User: The target is a transcription regulator PadR N-terminal domain-containing protein from Bacillota.

Target sequence: MAKEHNFFKMEMLILLILKQGNCYGYELAGILKKQTEGIIDIKMGTLYPILYKLADDHCITGMEVREGRRTKIIYKLEPKGEALLVTLQKRYTVWVQAIDMIMKGA

Starting nanobody sequence: EVQLVESGGRLVRTGGSLRLSCAASGSVSSIEFIGWFRQAPGKEREVVALIFWEGGETWHADFVKGRFTISRDNAKNTVYLQMNSLKPEDTAVYYCAALLRGTDDMYWGQGTQVTVSS

Reply: All structures and binding outcomes here are model predictions, so experiments might show something different.

User: Determine whether binding rises after R101Y+G102Y in the binder's CDR3.

Reply: No, predicted binding falls sharply. In the starting design, our reference, R101 only grazes target Y26, while the G102 backbone hydrogen-bonds to it. With both tyrosines, the binder has no reliable placement. The loop may need glycine's small size or flexibility, but the two swaps cannot be separated.

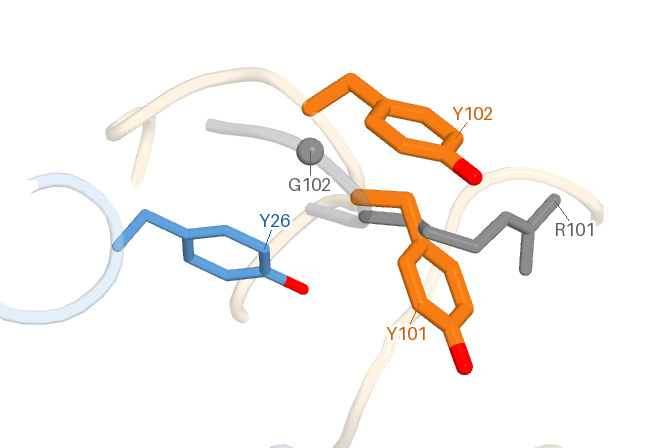
R101Y+G102Y overlaid on the reference pose near target Y26, with old side chains gray, new ones orange and target residues blue. These views use one predicted model apiece and draw its polar contacts as dashes; the text goes by what most predictions agree on, which may be fewer bonds.

User: Does D104G compromise binding relative to the reference?

Reply: Yes, it is predicted to compromise it. D104 in CDR3 rests against target Y24, Y26 and K72 and hydrogen-bonds to the backbone of G25 and Y26. Aspartate suits the exposed backbone NH groups at the start of a helix. Glycine probably forfeits that anchor, although its binding geometry is uncertain.

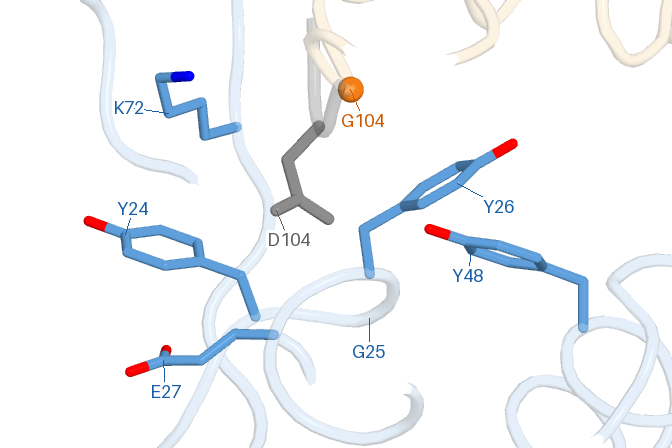
D104G overlaid on the reference pose beside target Y24, G25, Y26 and K72.

User: Good or bad for binding: D104T+M106F?

Reply: Bad, according to the prediction, and no dependable pose emerges. Threonine lacks the carboxylate that D104 offers the target backbone, a plausible cost. M106, also in CDR3, pairs backbone to backbone with target T71, and this design cannot tell us what phenylalanine does there alone.

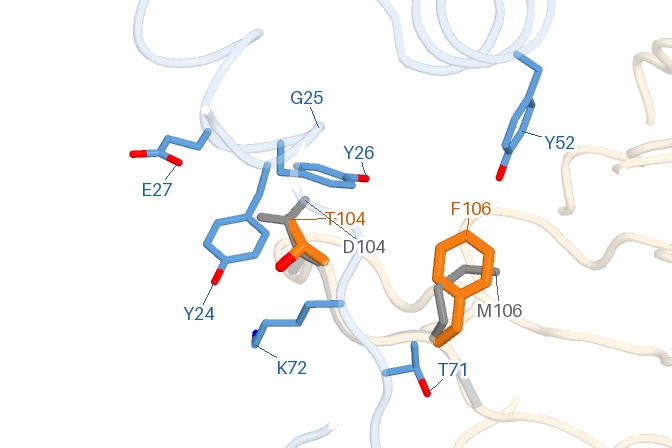
D104T+M106F placed on the reference pose near target G25, Y26, Y52 and T71.

User: Should E32D+D105A go into the affinity-maturation round?

Reply: No; it seems to undermine predicted binding. E32 in CDR1 hydrogen-bonds to target Y26 and touches M44, while D105 in CDR3 forms salt bridges with target R70 and K72. One swap shortens the reach and the other removes the charge. Either could matter, and the new arrangement is unresolved.

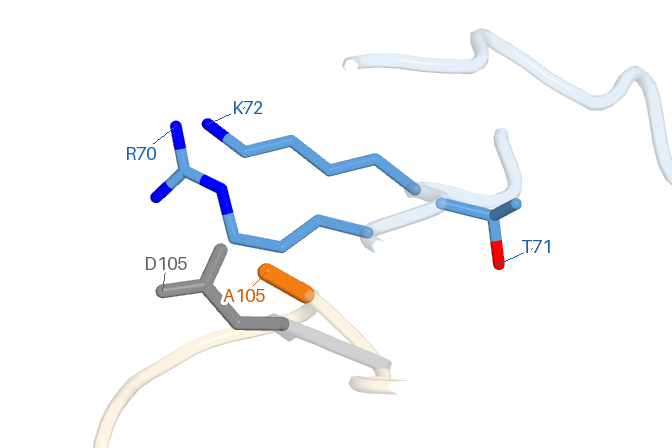
D105A beside target R70, T71 and K72.

User: Does the binder swap F52Y undermine what the reference already does well?

Reply: Yes, it severely undermines modelled binding. F52 in CDR2 lies against target M44 and G45, where glycine leaves the helix surface open to close packing. The added hydroxyl may be hard to accommodate there, though there is no trustworthy pose to confirm this.

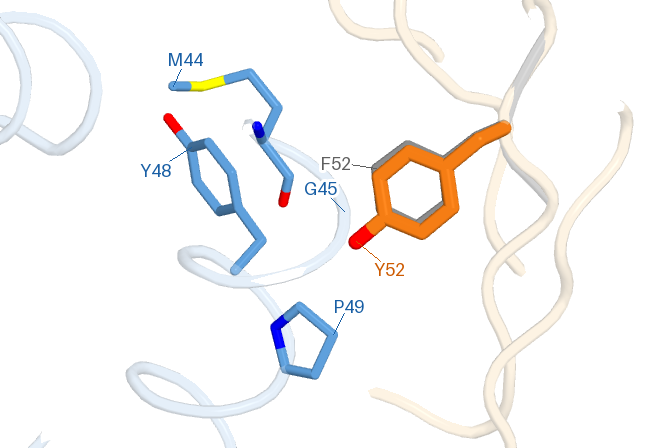
F52Y overlaid on the reference pose by target M44, G45, Y48 and P49.

User: Determine whether binding rises after R101I.

Reply: No, computed binding falls, and the binder's placement becomes uncertain. R101 merely brushes target Y26, so its contacts do not explain the loss.

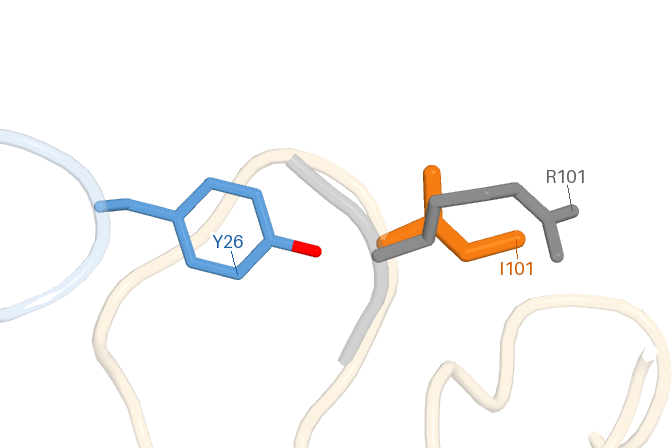
R101I placed on the reference pose near target Y26.

User: Does F52H compromise binding relative to the reference?

Reply: Yes, heavily, in the prediction, leaving no convincing pose. Histidine keeps a ring but is more polar than phenylalanine. As with tyrosine, this suggests that a ring alone does not satisfy the patch at target M44 and G45.

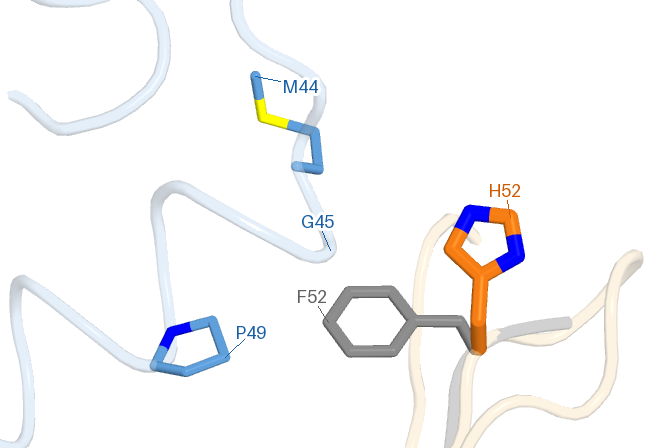
F52H overlaid on the reference pose by target M44, G45 and P49.

User: Good or bad for binding: F52G+D104S?

Reply: Bad for predicted binding. Glycine removes the side chain covering target M44 and G45, and serine replaces the carboxylate at target G25 and Y26 with a short, neutral group. No clear pose results, and the loss cannot be assigned to either swap.

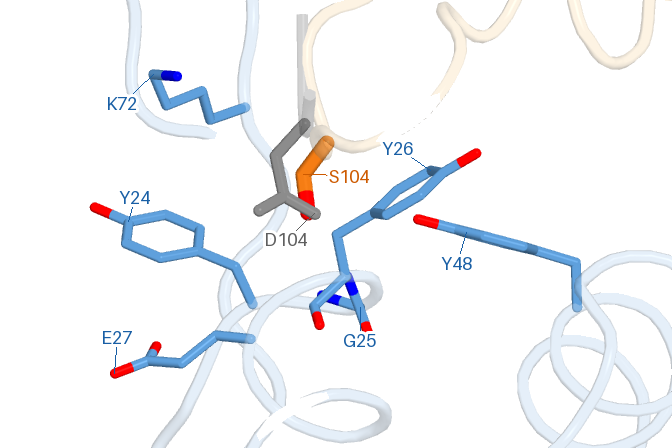
D104S placed on the reference pose beside target Y24, G25, Y26 and K72.

User: Should F52E+T103V go into the affinity-maturation round?

Reply: No; it is expected to weaken binding greatly, and the pose is unreliable. Glutamate would bring a charge to the nonpolar contact with target M44 and G45. T103 in CDR3 only skims target Y26, so F52E is the likelier cause, but valine's share is unknown.

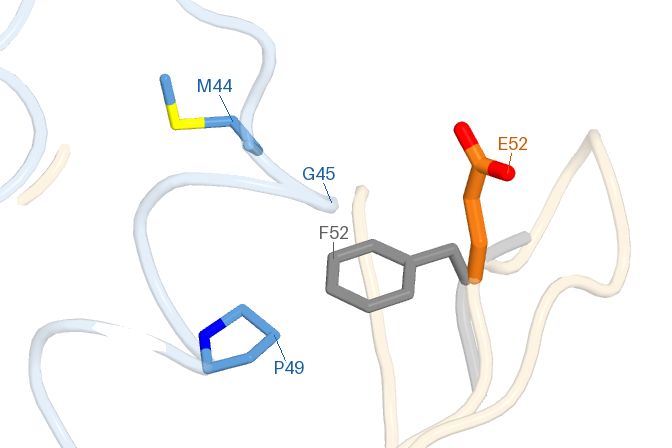
F52E overlaid on the reference pose by target M44, G45 and P49.

User: Does M106F alone undermine what the reference already does well?

Reply: No, it builds on it with a large predicted gain, and this design becomes the reference. F106 keeps methionine's backbone hydrogen bond with target T71 and adds packing against Y48, T71 and I73. Its broad ring probably fills this largely hydrophobic site better.

Elsewhere, binder D104 gains a hydrogen bond to the backbone of target E27, while target Y26 loses its hydrogen bonds with binder E32 and G102 and its packing with L99. The earlier loss with D104T+M106F now points to D104T.

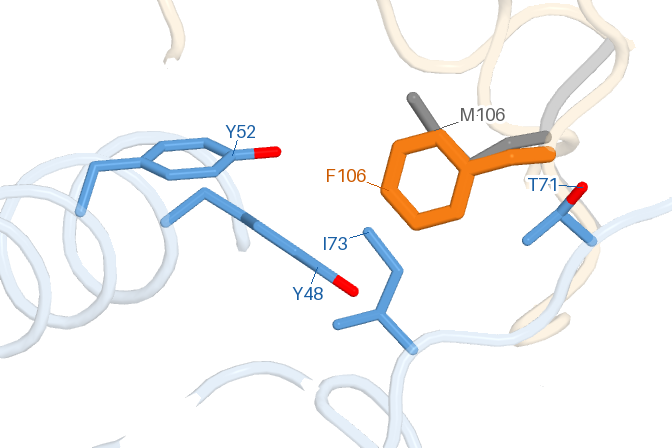
M106F among target Y48, Y52, T71 and I73.

User: Determine whether binding rises after adding F52S to this reference.

Reply: No, modelled binding falls steeply, with no settled pose. Serine is small and polar, so it probably cannot replace phenylalanine's packing against target M44 and G45.

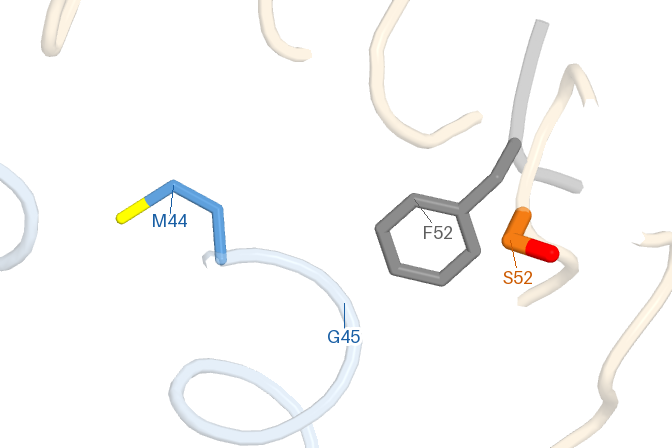
F52S beside target M44 and G45.

User: Does F33W compromise binding relative to the reference?

Reply: Yes, the predicted loss is large. F33 in CDR1 sits against target Y48. Tryptophan is also aromatic, but its larger ring system may not fit there. Crowding remains an inference, since the new design cannot be placed reliably.

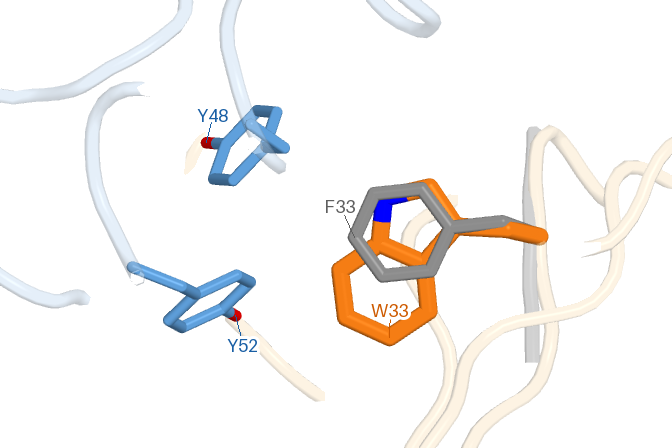
F33W overlaid on the reference pose near target Y48 and Y52.

User: Good or bad for binding: F106L?

Reply: Very bad, as modelled, and the pose becomes doubtful. Leucine stays hydrophobic but lacks the flat ring that meets target Y48, T71 and I73. Both leucine and methionine trail phenylalanine, suggesting that this site rewards aromatic shape.

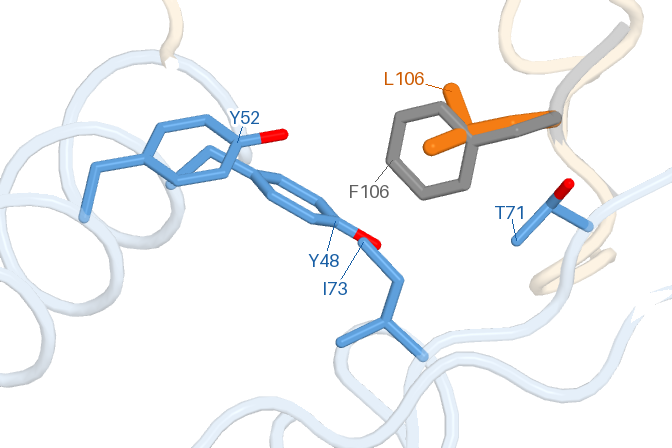
F106L among target Y48, Y52, T71 and I73.

User: Should D105W go into the affinity-maturation round?

Reply: Yes; it seems to boost predicted binding, and it joins M106F in the reference. Aspartate's salt bridges with target R70 and K72 give way to tryptophan packing across E67, R70, T71 and K72. The charged residues on these strands have nonpolar stems, which may make a good bed for an indole ring.

Binder Y107 also regains a hydrogen bond to target R70, and binder W108 pairs its backbone with that of target R69. A salt bridge between binder D62 and target K53 is lost.

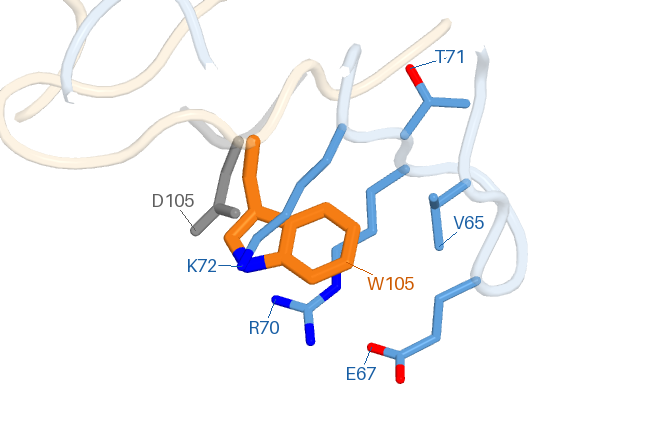
D105W beside target V65, E67, R70, T71 and K72.

User: Does L50E+W105H undermine what the reference already does well?

Reply: Yes, computed binding drops greatly, with no credible pose. L50 in CDR2 contacts target Y52, and glutamate would put a charge against that ring. Histidine offers less surface than W105 to target E67, R70, T71 and K72. Either swap or both could be responsible.

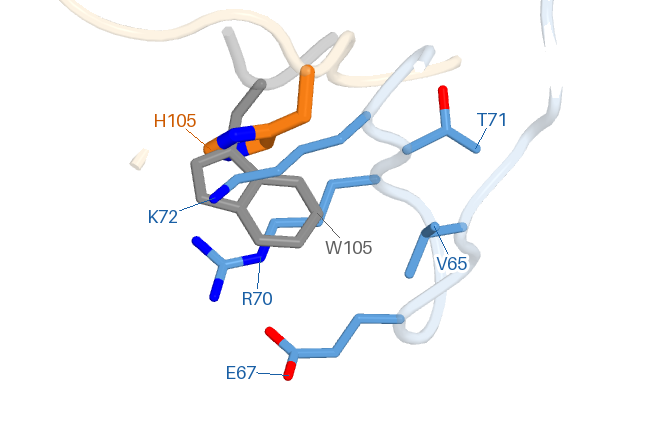
W105H placed on the reference pose near target E67, R70, T71 and K72.

User: Determine whether binding rises after F52M+W53F.

Reply: Yes, predicted binding rises, and both CDR2 swaps enter the reference. M52 keeps the contact with target G45 but gives up M44, which binder L99 now touches. Position 53 has no consistent target contact before or after. Methionine's flexible, nonpolar chain may suit the helix surface, but neither swap can take the credit alone.

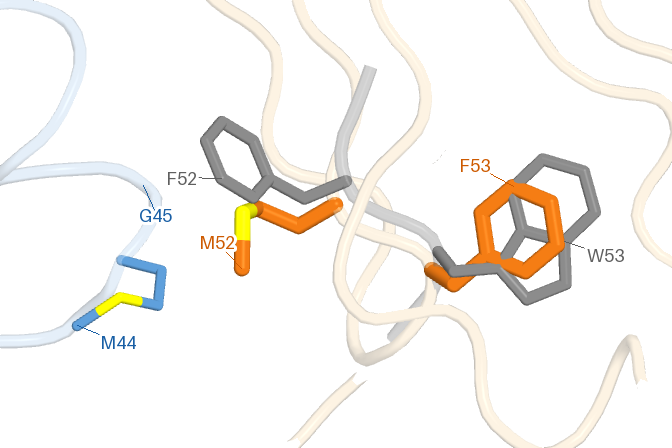
F52M+W53F with target M44 and G45.

User: Does E32Y compromise binding relative to the reference?

Reply: Yes, it is predicted to compromise it severely. E32 rests against target M44, and tyrosine keeps that contact while adding a hydrogen bond to the M44 backbone. These contacts do not explain the drop, a reminder that an extra hydrogen bond need not improve a design.

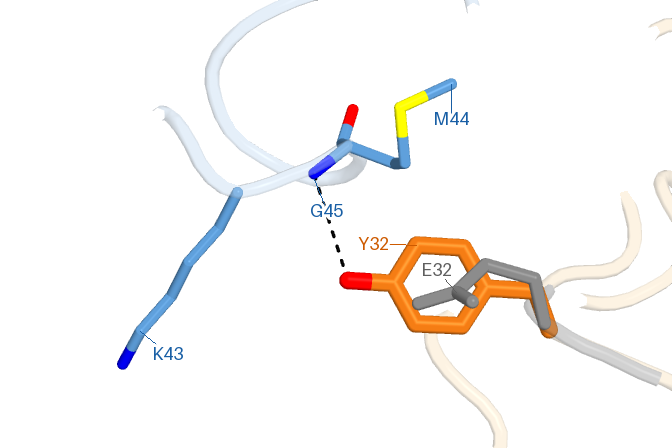
E32Y beside target K43, M44 and G45.

User: Good or bad for binding: G102L+D104L?

Reply: Very bad in the prediction, with no well-defined pose. Leucine's side chain cannot reproduce the hydrogen bonds from D104 to the backbone of target G25, Y26 and E27. G102 hardly meets target Y26, but added bulk there could also disturb the loop.

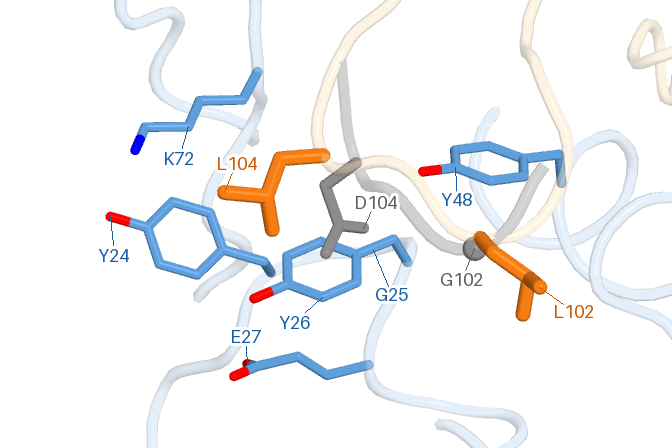
G102L+D104L overlaid on the reference pose near target Y24, G25, Y26 and E27.

User: Which design is best overall?

Reply: The one carrying F52M+W53F+D105W+M106F. It is predicted to bind far better than the start, with a confidently modelled interface.

Final sequence: EVQLVESGGRLVRTGGSLRLSCAASGSVSSIEFIGWFRQAPGKEREVVALIMFEGGETWHADFVKGRFTISRDNAKNTVYLQMNSLKPEDTAVYYCAALLRGTDWFYWGQGTQVTVSS

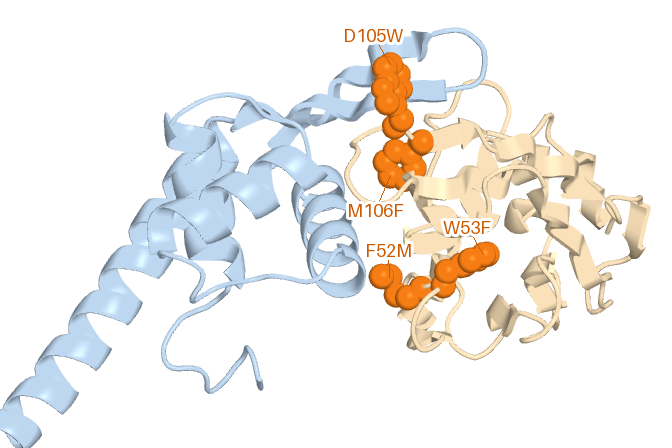
The whole final complex, with the target pale blue, the binder pale orange and the side chains changed from the start as orange spheres.

User: What does this target want from a binder?

Reply: The predictions favor a CDR3 that combines a polar anchor with aromatic packing. Keep aspartate at 104 for the backbone of target G25, Y26 and E27, since every design replacing it loses ground. Use phenylalanine at 106 against target Y48, and tryptophan at 105 across target E67, R70, T71 and K72, even at the cost of salt bridges. Binder F106, Y107 and W108 also hydrogen-bond along target R69 to T71.

Against the helix running from target M44 to Y52, the predictions favor nonpolar side chains of suitable size. That means phenylalanine at binder position 33, and phenylalanine or methionine at 52, the latter assessed only alongside F53. Binder F37, V47, L50, W59 and L99 complete this surface, though none is varied alone.

They disfavor polar or tiny residues at binder position 52, tryptophan at 33, leucine at 106 and tyrosine at 32. R101 and G102 are also best kept, because designs that change them are predicted to bind worse despite their limited contact with the target.